# Shaping a minibinder against a bacterial metal-sensitive repressor

The starting design is a helical minibinder of 75 residues that lays its second and third helices against a bacterial metal-sensitive transcriptional repressor.

Target sequence: MAEKNLPAAEAGGCCRRKETPRSEELQADLQKRLNRVIGQLGGIKTMIDDNRYCGDVLTQLAAAESAVHSISALMLQNHLETCVVEQIRRGNVEVVDEVMQLMKKFSR

Starting binder: MTKEELFEKIREILDEYFGPGEGGKLSPEEYDEYLERLRDPLKEFLETSDPQDEEEVDAARRILAEEFRRFLRSR

Here is the predicted structure of the unmutated complex.
Amino acid sequence: MAEKNLPAAEAGGCCRRKETPRSEELQADLQKRLNRVIGQLGGIKTMIDDNRYCGDVLTQLAAAESAVHSISALMLQNHLETCVVEQIRRGNVEVVDEVMQLMKKFSR
Amino acid sequence: MTKEELFEKIREILDEYFGPGEGGKLSPEEYDEYLERLRDPLKEFLETSDPQDEEEVDAARRILAEEFRRFLRSR
């Protein structure tokens, strides 16, 4: 199977793939968490269709936000434990700047 | 700075913002300040690390993982 000759200079593109695959356990957990969020959003759509009290809808939106943030935290932790370690092994100290940028973005 | 001195500096910064027994949250501005103070010491720590020495790489990984855990508690 021909792997595209993906130039490394395309860094930052949405099509990058991990060099270190996620474990099967983490993959399953992430998918399960995402499916739960999808279900939460579906319930919120139904609440809106039913003209449910806005305070109740907002509470459910906040819960969905929290669930998404948890998924983001798992992704960032995995990134730190895999892809960042790979860059450290290559002597690329500039990975610190990437980590700081990601943490600032995630903290907003 | 020696690697030991850098490690101590990094721990001092962590303790300043996330001291023992503190469950407090950092404002976005305080968190940005914390990250900026960590940036250069972390880069120098990696520069003094042998990338082929797995124990040194693991030490760098543990520092970053600790920073991430503290971030999660600050949210």
């Amino acid at each position: 199977m021909a792997e595209k000759n993906l130039p490394a200079a395309e860094a930052g593109g949405c099509c990058r793939r991990k060099e270190t695959p996620r474990s099967e356990e983490l993959q399953a957990d992430l998918q399960k968490r995402l499916n739960r969020v999808i279900g939460q959003l579906g319930g919120i759509k139904t609440m809106i269709d039913d003209n449910r009290y806005c305070g109740d809808v907002l509470t459910q939106l906040a819960a969905a936000e929290s669930a998404v943030h948890s998924i983001s935290a798992l992704m960032l932790q995995n990134h730190l434990e895999t892809c960042v370690v790979e860059q450290i092994r290559r002597g690329n100290v500039e990975v610190v700047d990437e980590v700081m940028q990601l943490m600032k973005k995630f903290s907003r | 700075m020696t690697k030991e001195e850098l490690f101590e500096k990094i721990r001092e910064i962590l303790d300043e913002y996330f001291g023992p027994g503190e469950g407090g949250k950092l404002s976005p501005e305080e968190y940005d300040e914390y990250l900026e103070r960590l940036r250069d010491p972390l880069k120098e720590f990696l520069e003094t690390s042998d990338p082929q020495d797995e124990e040194e790489v693991d030490a760098a990984r543990r520092i970053l993982a600790e920073e991430f855990r503290r971030f999660l508690r600050s949210r």

On binder helix 2, L35, L42 and L46 follow a nonpolar strip that includes target I88, V96, M100 and M103, with salt bridges alongside. Helix 3 sets F68 against target L76 and L80.

All structures and outcomes here are computed rather than measured, with each effect judged by comparing predicted interfaces. Each round mutates the reference, meaning the best binder so far.

## Helix 2 and the target's tail

Problem: Binder Y31 rests on target M103 and S107, and D32 forms a salt bridge with target R108. What does Y31->W/D32->I do?

Solution: Predicted affinity falls sharply, and the reference stands. No reliable pose emerges. Losing the charge pair or crowding in a larger ring could be responsible.

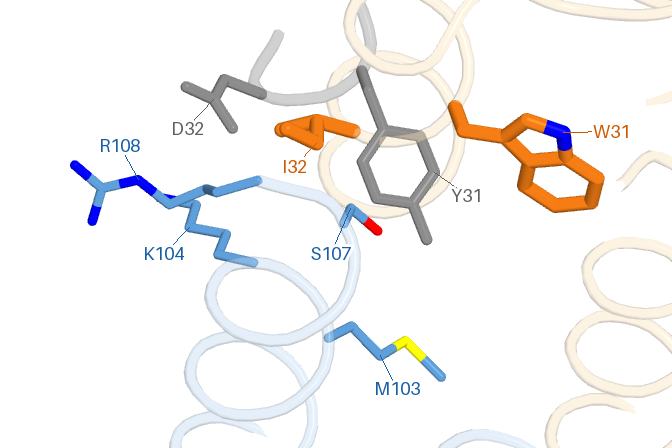
Y31->W/D32->I, with old side chains gray, new ones orange, and target M103, K104, S107 and R108 blue. These views use one predicted model apiece and draw its polar contacts as dashes; the text follows the consensus of the predictions, so the two can differ.

Problem: Binder E47 touches target V93, while F71 on helix 3 meets target F106 and S107. How does E47->R/F71->L fare?

Solution: Predicted affinity rises greatly, making this the reference. R47 still touches target V93, and L71 adds target M103 to the old contacts. Leucine may fit better, or arginine may suit the nearby acidic target residues; the two effects cannot be separated.

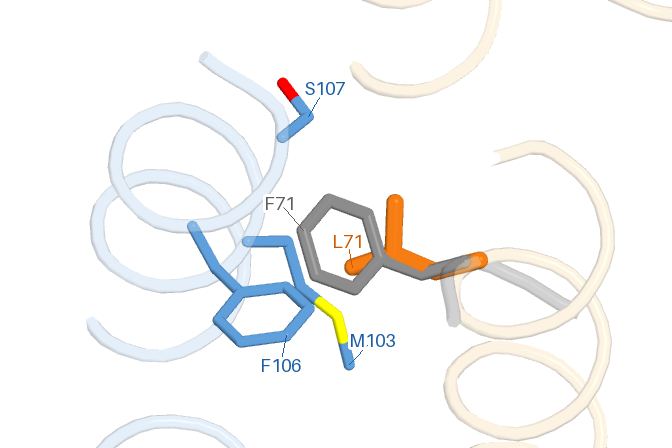
F71->L beside target M103, F106 and S107.

Problem: Binder R39 pairs with target D97 and touches M100, close to the like charge of target K104. V57 meets target I88 and R89, and R75 grazes target S107. What follows from R39->H/V57->W/R75->Y?

Solution: Predicted affinity falls steeply, and the binder cannot be placed with confidence. Histidine probably gives up the salt bridge, and tryptophan may overfill valine's space.

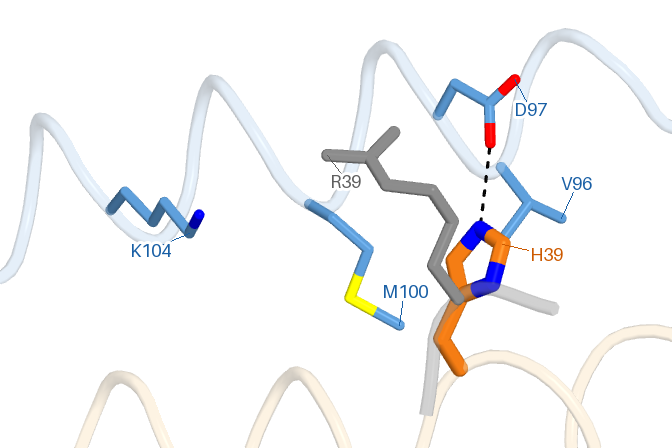
R39->H with target V96, D97, M100 and K104.

## The nonpolar face and its borders

Problem: Binder L46 lies against target I88, V93 and V96, while L64 skims target L80, V84, I88, V99 and M103. What comes of L46->M/L64->F?

Solution: There is a large fall in predicted affinity. M46 adds target V95 and F64 presses on target V84 and V99, but binder P51, E67 and F68 each lose a contact. The new shapes may shift how the helices sit.

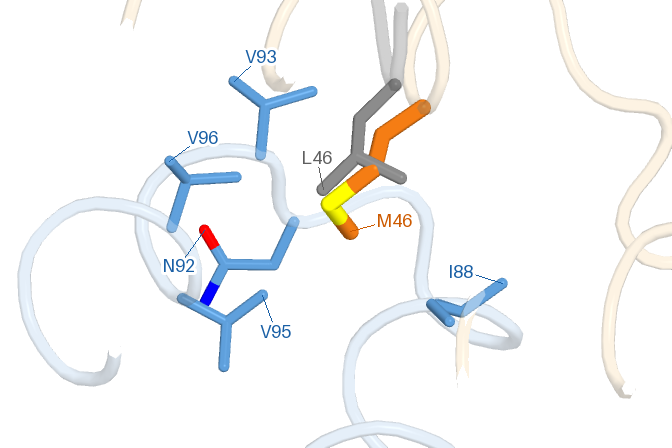
L46->M among target I88, N92, V93, V95 and V96.

Problem: Binder D32 touches target K104 and pairs with R108, R61 rests on target V85, and R75 brushes target S107. How does D32->E/R61->V/R75->H compare?

Solution: Predicted affinity falls far below the reference. E32 and V61 keep their partners, and H75 hydrogen-bonds to target H69. Despite gains elsewhere, binder L46 leaves target V96 and E54 loses its bridge to target R89, which may cost more.

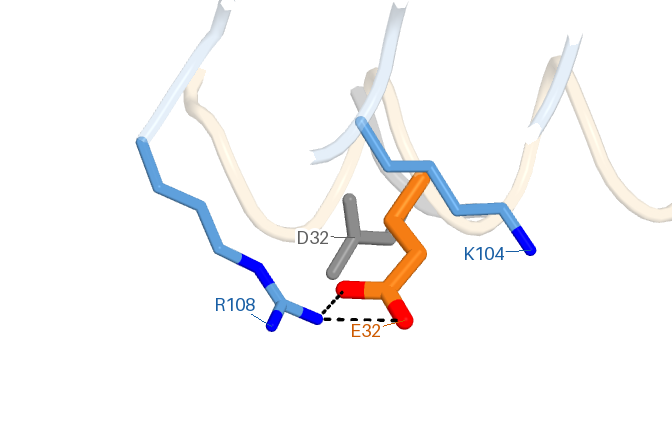
D32->E beside target K104 and R108.

Problem: Binder L46 covers target I88, V93 and V96, and V57 meets target I88 and R89. F68 sits among target A73, L76, Q77, L80 and F106. What happens with L46->I/V57->L/F68->W?

Solution: Predicted affinity falls markedly. W68 adds target M103, but I46 loses target V96, and binder P51 leaves target R89 and G91. All three substitutions stay hydrophobic, which suggests that shape matters here.

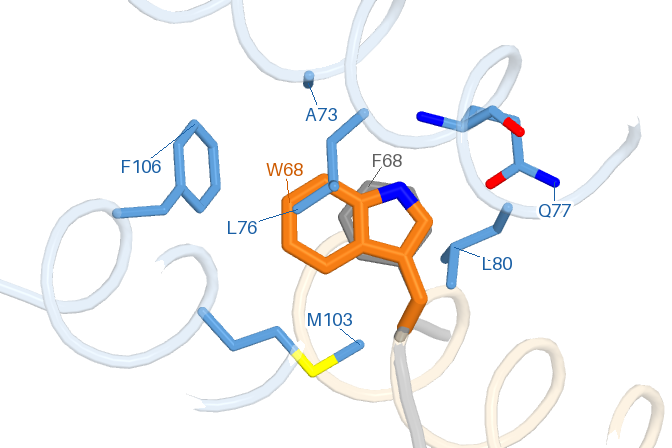
F68->W among target A73, L76, Q77, L80, M103 and F106.

Problem: Binder R39 bridges to target D97 and lies on M100, while L64 lightly meets the patch around target V84. What is the effect of R39->M/L64->V?

Solution: Predicted affinity falls heavily, with no dependable pose to inspect. Methionine cannot form the salt bridge, and the shorter valine may leave a gap.

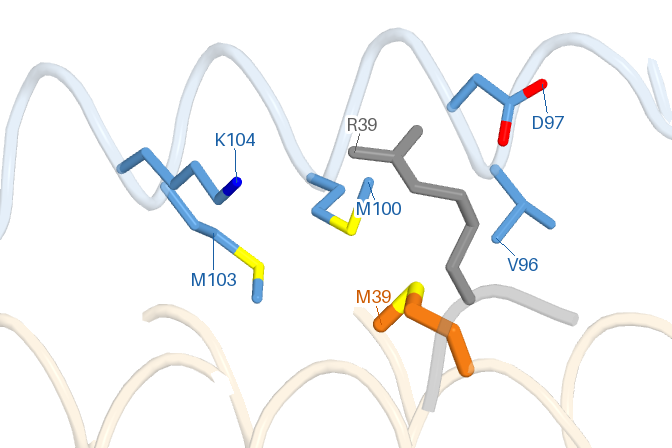
R39->M with target V96, D97, M100, M103 and K104.

Problem: Binder L42 touches target V96, and P51, in the loop after helix 2, touches target R89 and G91. What does L42->W/P51->W bring?

Solution: It brings a steep fall in predicted affinity and leaves the binding geometry uncertain. The large rings may not fit, or the loop may need proline's rigidity.

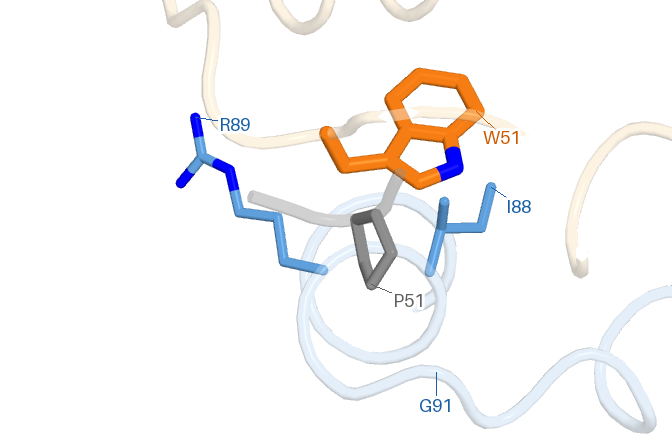
P51->W near target I88, R89 and G91.

## The polar rim around the target's tail

Problem: On helix 2, P28 has no steady target contact, and E36 touches and pairs with target K104. Where does P28->Q/E36->D lead?

Solution: Predicted affinity rises, and both mutations join the reference. Q28 hydrogen-bonds to target S107 and lies against R108, while D36 keeps the salt bridge. The added polar contact is a plausible cause, though it is not tested alone.

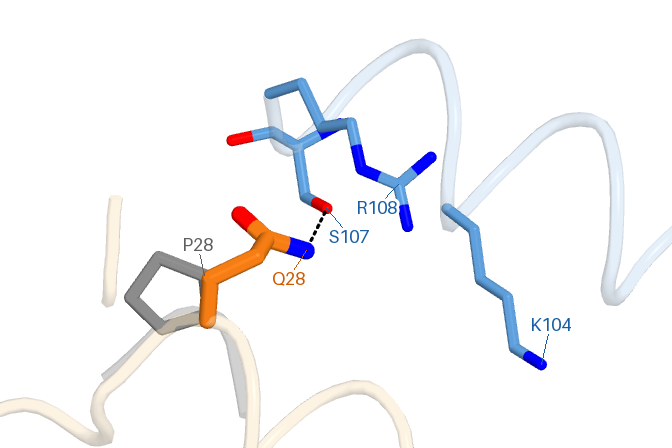
P28->Q beside target K104, S107 and R108.

Problem: Binder Q28 now engages target S107 and R108, and Y31 also touches that serine. How does Q28->D/Y31->I turn out?

Solution: Predicted affinity falls sharply, and no trustworthy pose results. Aspartate is shorter and lacks glutamine's hydrogen-bond donor, while isoleucine may fill the ring's space poorly.

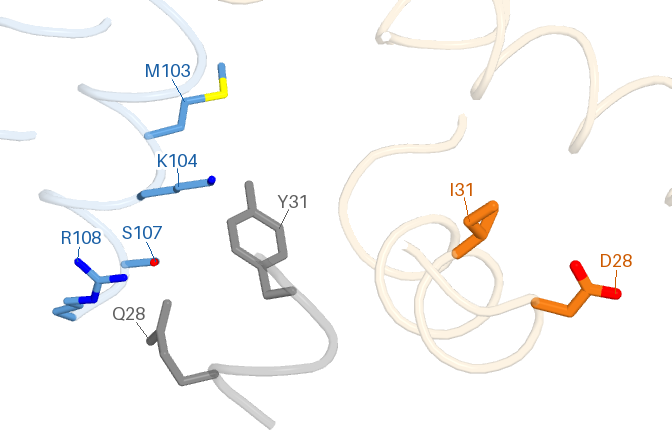
Q28->D/Y31->I laid onto the reference's pose, with target M103, K104, S107 and R108.

Problem: Binder D32 engages target K104 and R108, F68 spans the patch around target L76, and R75 hydrogen-bonds to the backbone of target S107. What does D32->E/F68->I/R75->Y change?

Solution: A large fall in predicted affinity follows. E32 holds its contacts, but I68 keeps only target L76 and L80, losing A73, Q77 and F106. Y75 trades the hydrogen bond for contact with target H69. Either loss could contribute.

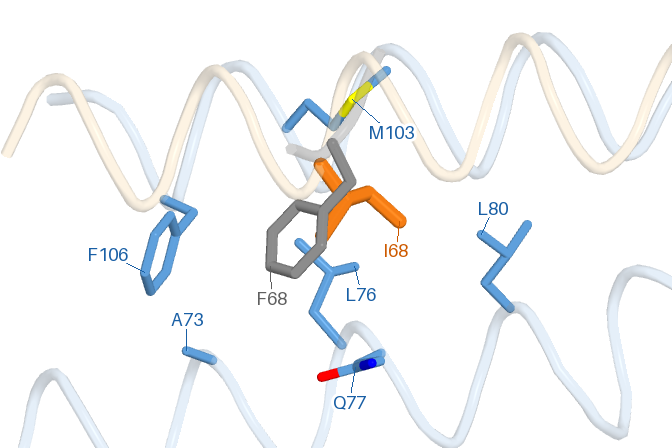
F68->I among target A73, L76, Q77, L80, M103 and F106.

## Along the paired helices

Problem: Binder L35 nestles against target M100, M103 and K104, and L42 against target V96. What results from L35->Y/L42->F?

Solution: Predicted affinity is about unchanged, so the reference keeps its leucines. Both rings meet the same target residues as before, suggesting room for these aromatics but little benefit.

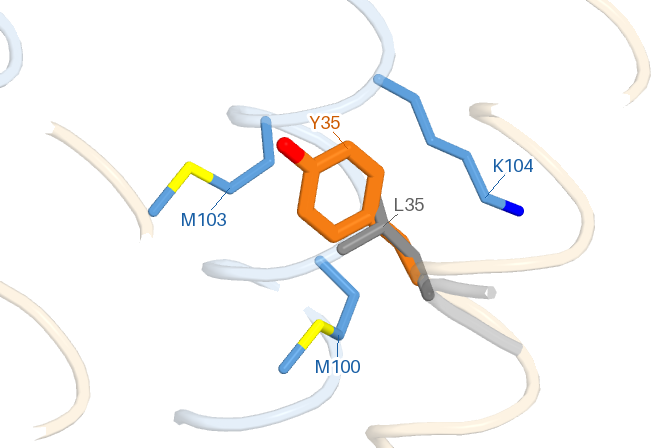
L35->Y against target M100, M103 and K104.

Problem: Binder D32 pairs with target R108, and at the opposite end of the interface binder E54 pairs with target R89. How does D32->Q/E54->R fare?

Solution: Predicted affinity falls a long way. Q32 still touches target K104, but both salt bridges vanish, and R54 puts a positive charge near target R89. Poorer charge matching is the likely reason.

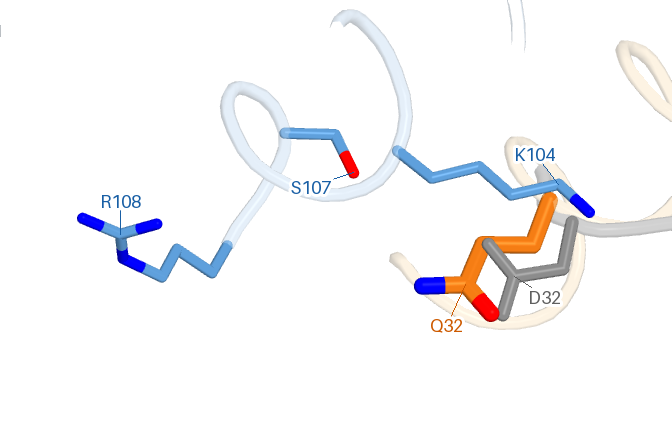
D32->Q beside target K104, S107 and R108.

Problem: Binder L35 covers target M100, M103 and K104, V57 meets target I88 and R89, and A60 just reaches that isoleucine. What happens with L35->E/V57->W/A60->F?

Solution: Predicted affinity falls greatly, and the binder finds no convincing placement. A charge against the methionines is probably costly, and the two rings may crowd target I88.

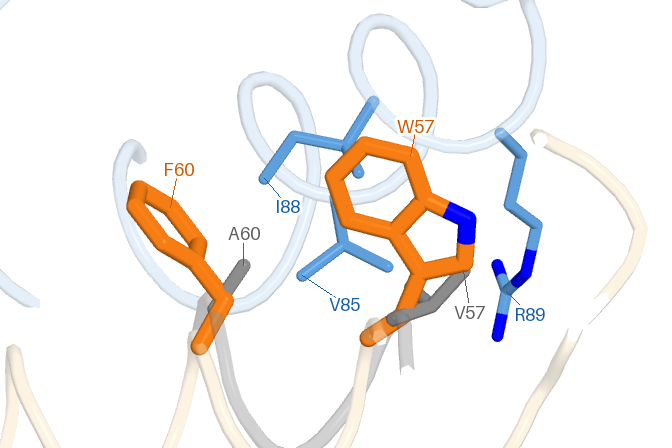
V57->W/A60->F laid onto the reference's pose, with target V85, I88 and R89.

Problem: Binder Y31 touches target S107, and L46 covers target I88, V93 and V96. What comes of Y31->F/L46->G?

Solution: The fall in predicted affinity is large, and the pose is unresolved. Glycine removes a nonpolar side chain and tends to loosen helices, though the missing tyrosine hydroxyl may also matter.

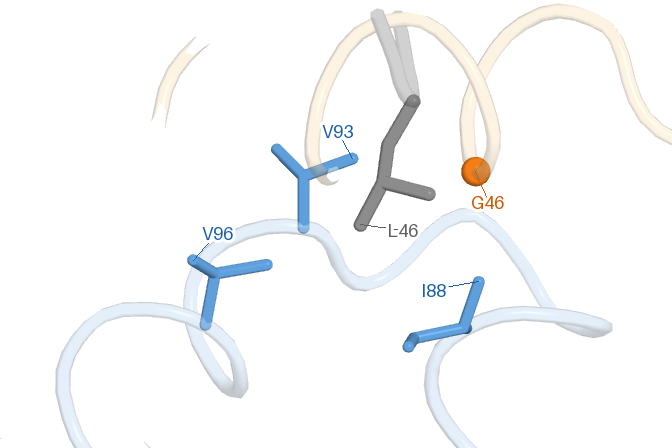
L46->G with target I88, V93 and V96.

Problem: Binder Y31, L42 and R61 touch target S107, V96 and V85, respectively. What does Y31->F/L42->M/R61->Y do?

Solution: Predicted affinity falls steeply. Those contacts persist, F31 adds target M103, and Y61 adds target L80 and E81, while binder K43 stops resting on target E94. The contacts do not readily explain so large a fall.

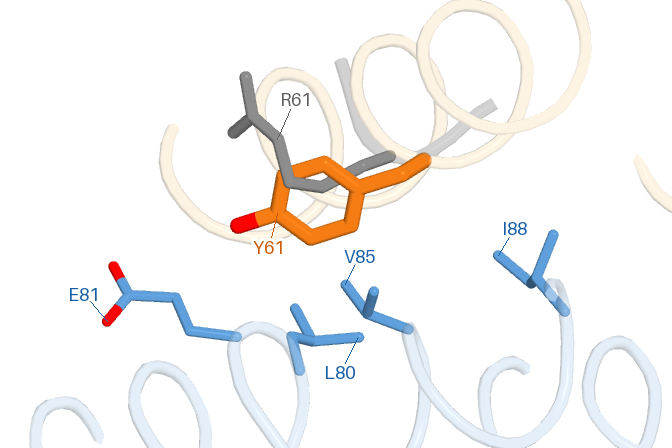
R61->Y near target L80, E81, V85 and I88.

Problem: Binder D15 on helix 1 and A65 on helix 3 have no steady target contact, while L72 touches target F106. How does D15->E/A65->V/L72->K compare?

Solution: Predicted affinity rises, and this becomes the reference. K72 stays against target F106 and hydrogen-bonds to Q77, V65 grazes target Q77 and L80, and E15 makes no steady contact. Binder R75 gains a hydrogen bond to target H69, though L46 loses target V93. Lysine's nonpolar stem and polar tip may suit this mixed patch, but its share is not isolated.

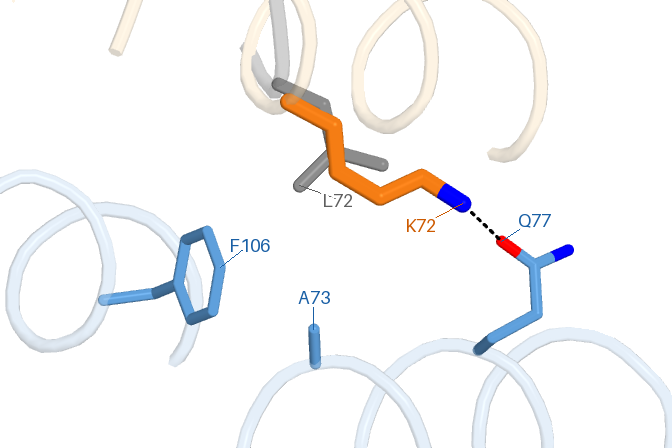
L72->K beside target A73, Q77 and F106.

## The whole interface

The best design carries D15->E/P28->Q/E36->D/E47->R/A65->V/F71->L/L72->K. Its predicted affinity is far above that of the start, and its interface is modelled with confidence.

Final binder: MTKEELFEKIREILEEYFGPGEGGKLSQEEYDEYLDRLRDPLKEFLRTSDPQDEEEVDAARRILVEEFRRLKRSR

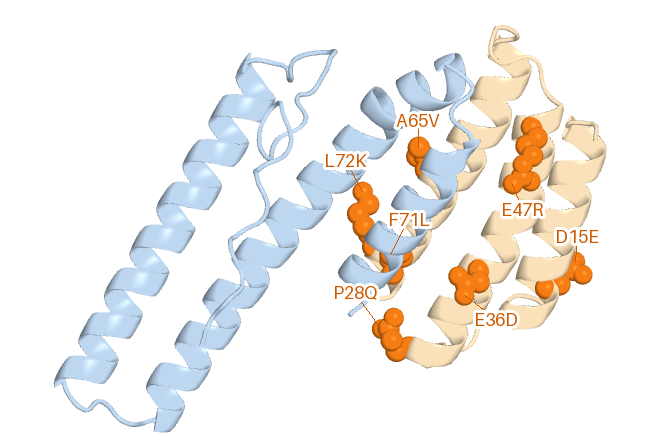
The final complex, with the target pale blue, the binder pale orange, and side chains that differ from the start as orange spheres.

Because mutations always come in groups, the preferences of single positions are inferences. The predictions favor a closely fitted nonpolar center: binder L35 on target M100 and M103, L42 on target V96, L46 and V57 on target I88, F68 across the patch around target L76, and L71 on target M103 and F106. Tyrosine at 35 together with phenylalanine at 42 is tolerated.

Around that center, they favor complementary charges, with acids at binder 32, 36 and 54 facing target R108, K104 and R89, and bases at binder 39 and 43 facing target D97. Long polar side chains at binder 28, 72 and 75 supply hydrogen bonds to target S107, Q77 and H69.

The predictions disfavor designs that remove salt bridges, put a charge at binder 35, or place tryptophan at 42, 51 or 57. Every variant replacing binder Y31, D32, L46 or F68 also fares much worse, even with a similar side chain. What they favor is keeping the center's fit and the charge pairs while adding polar contacts at the rim.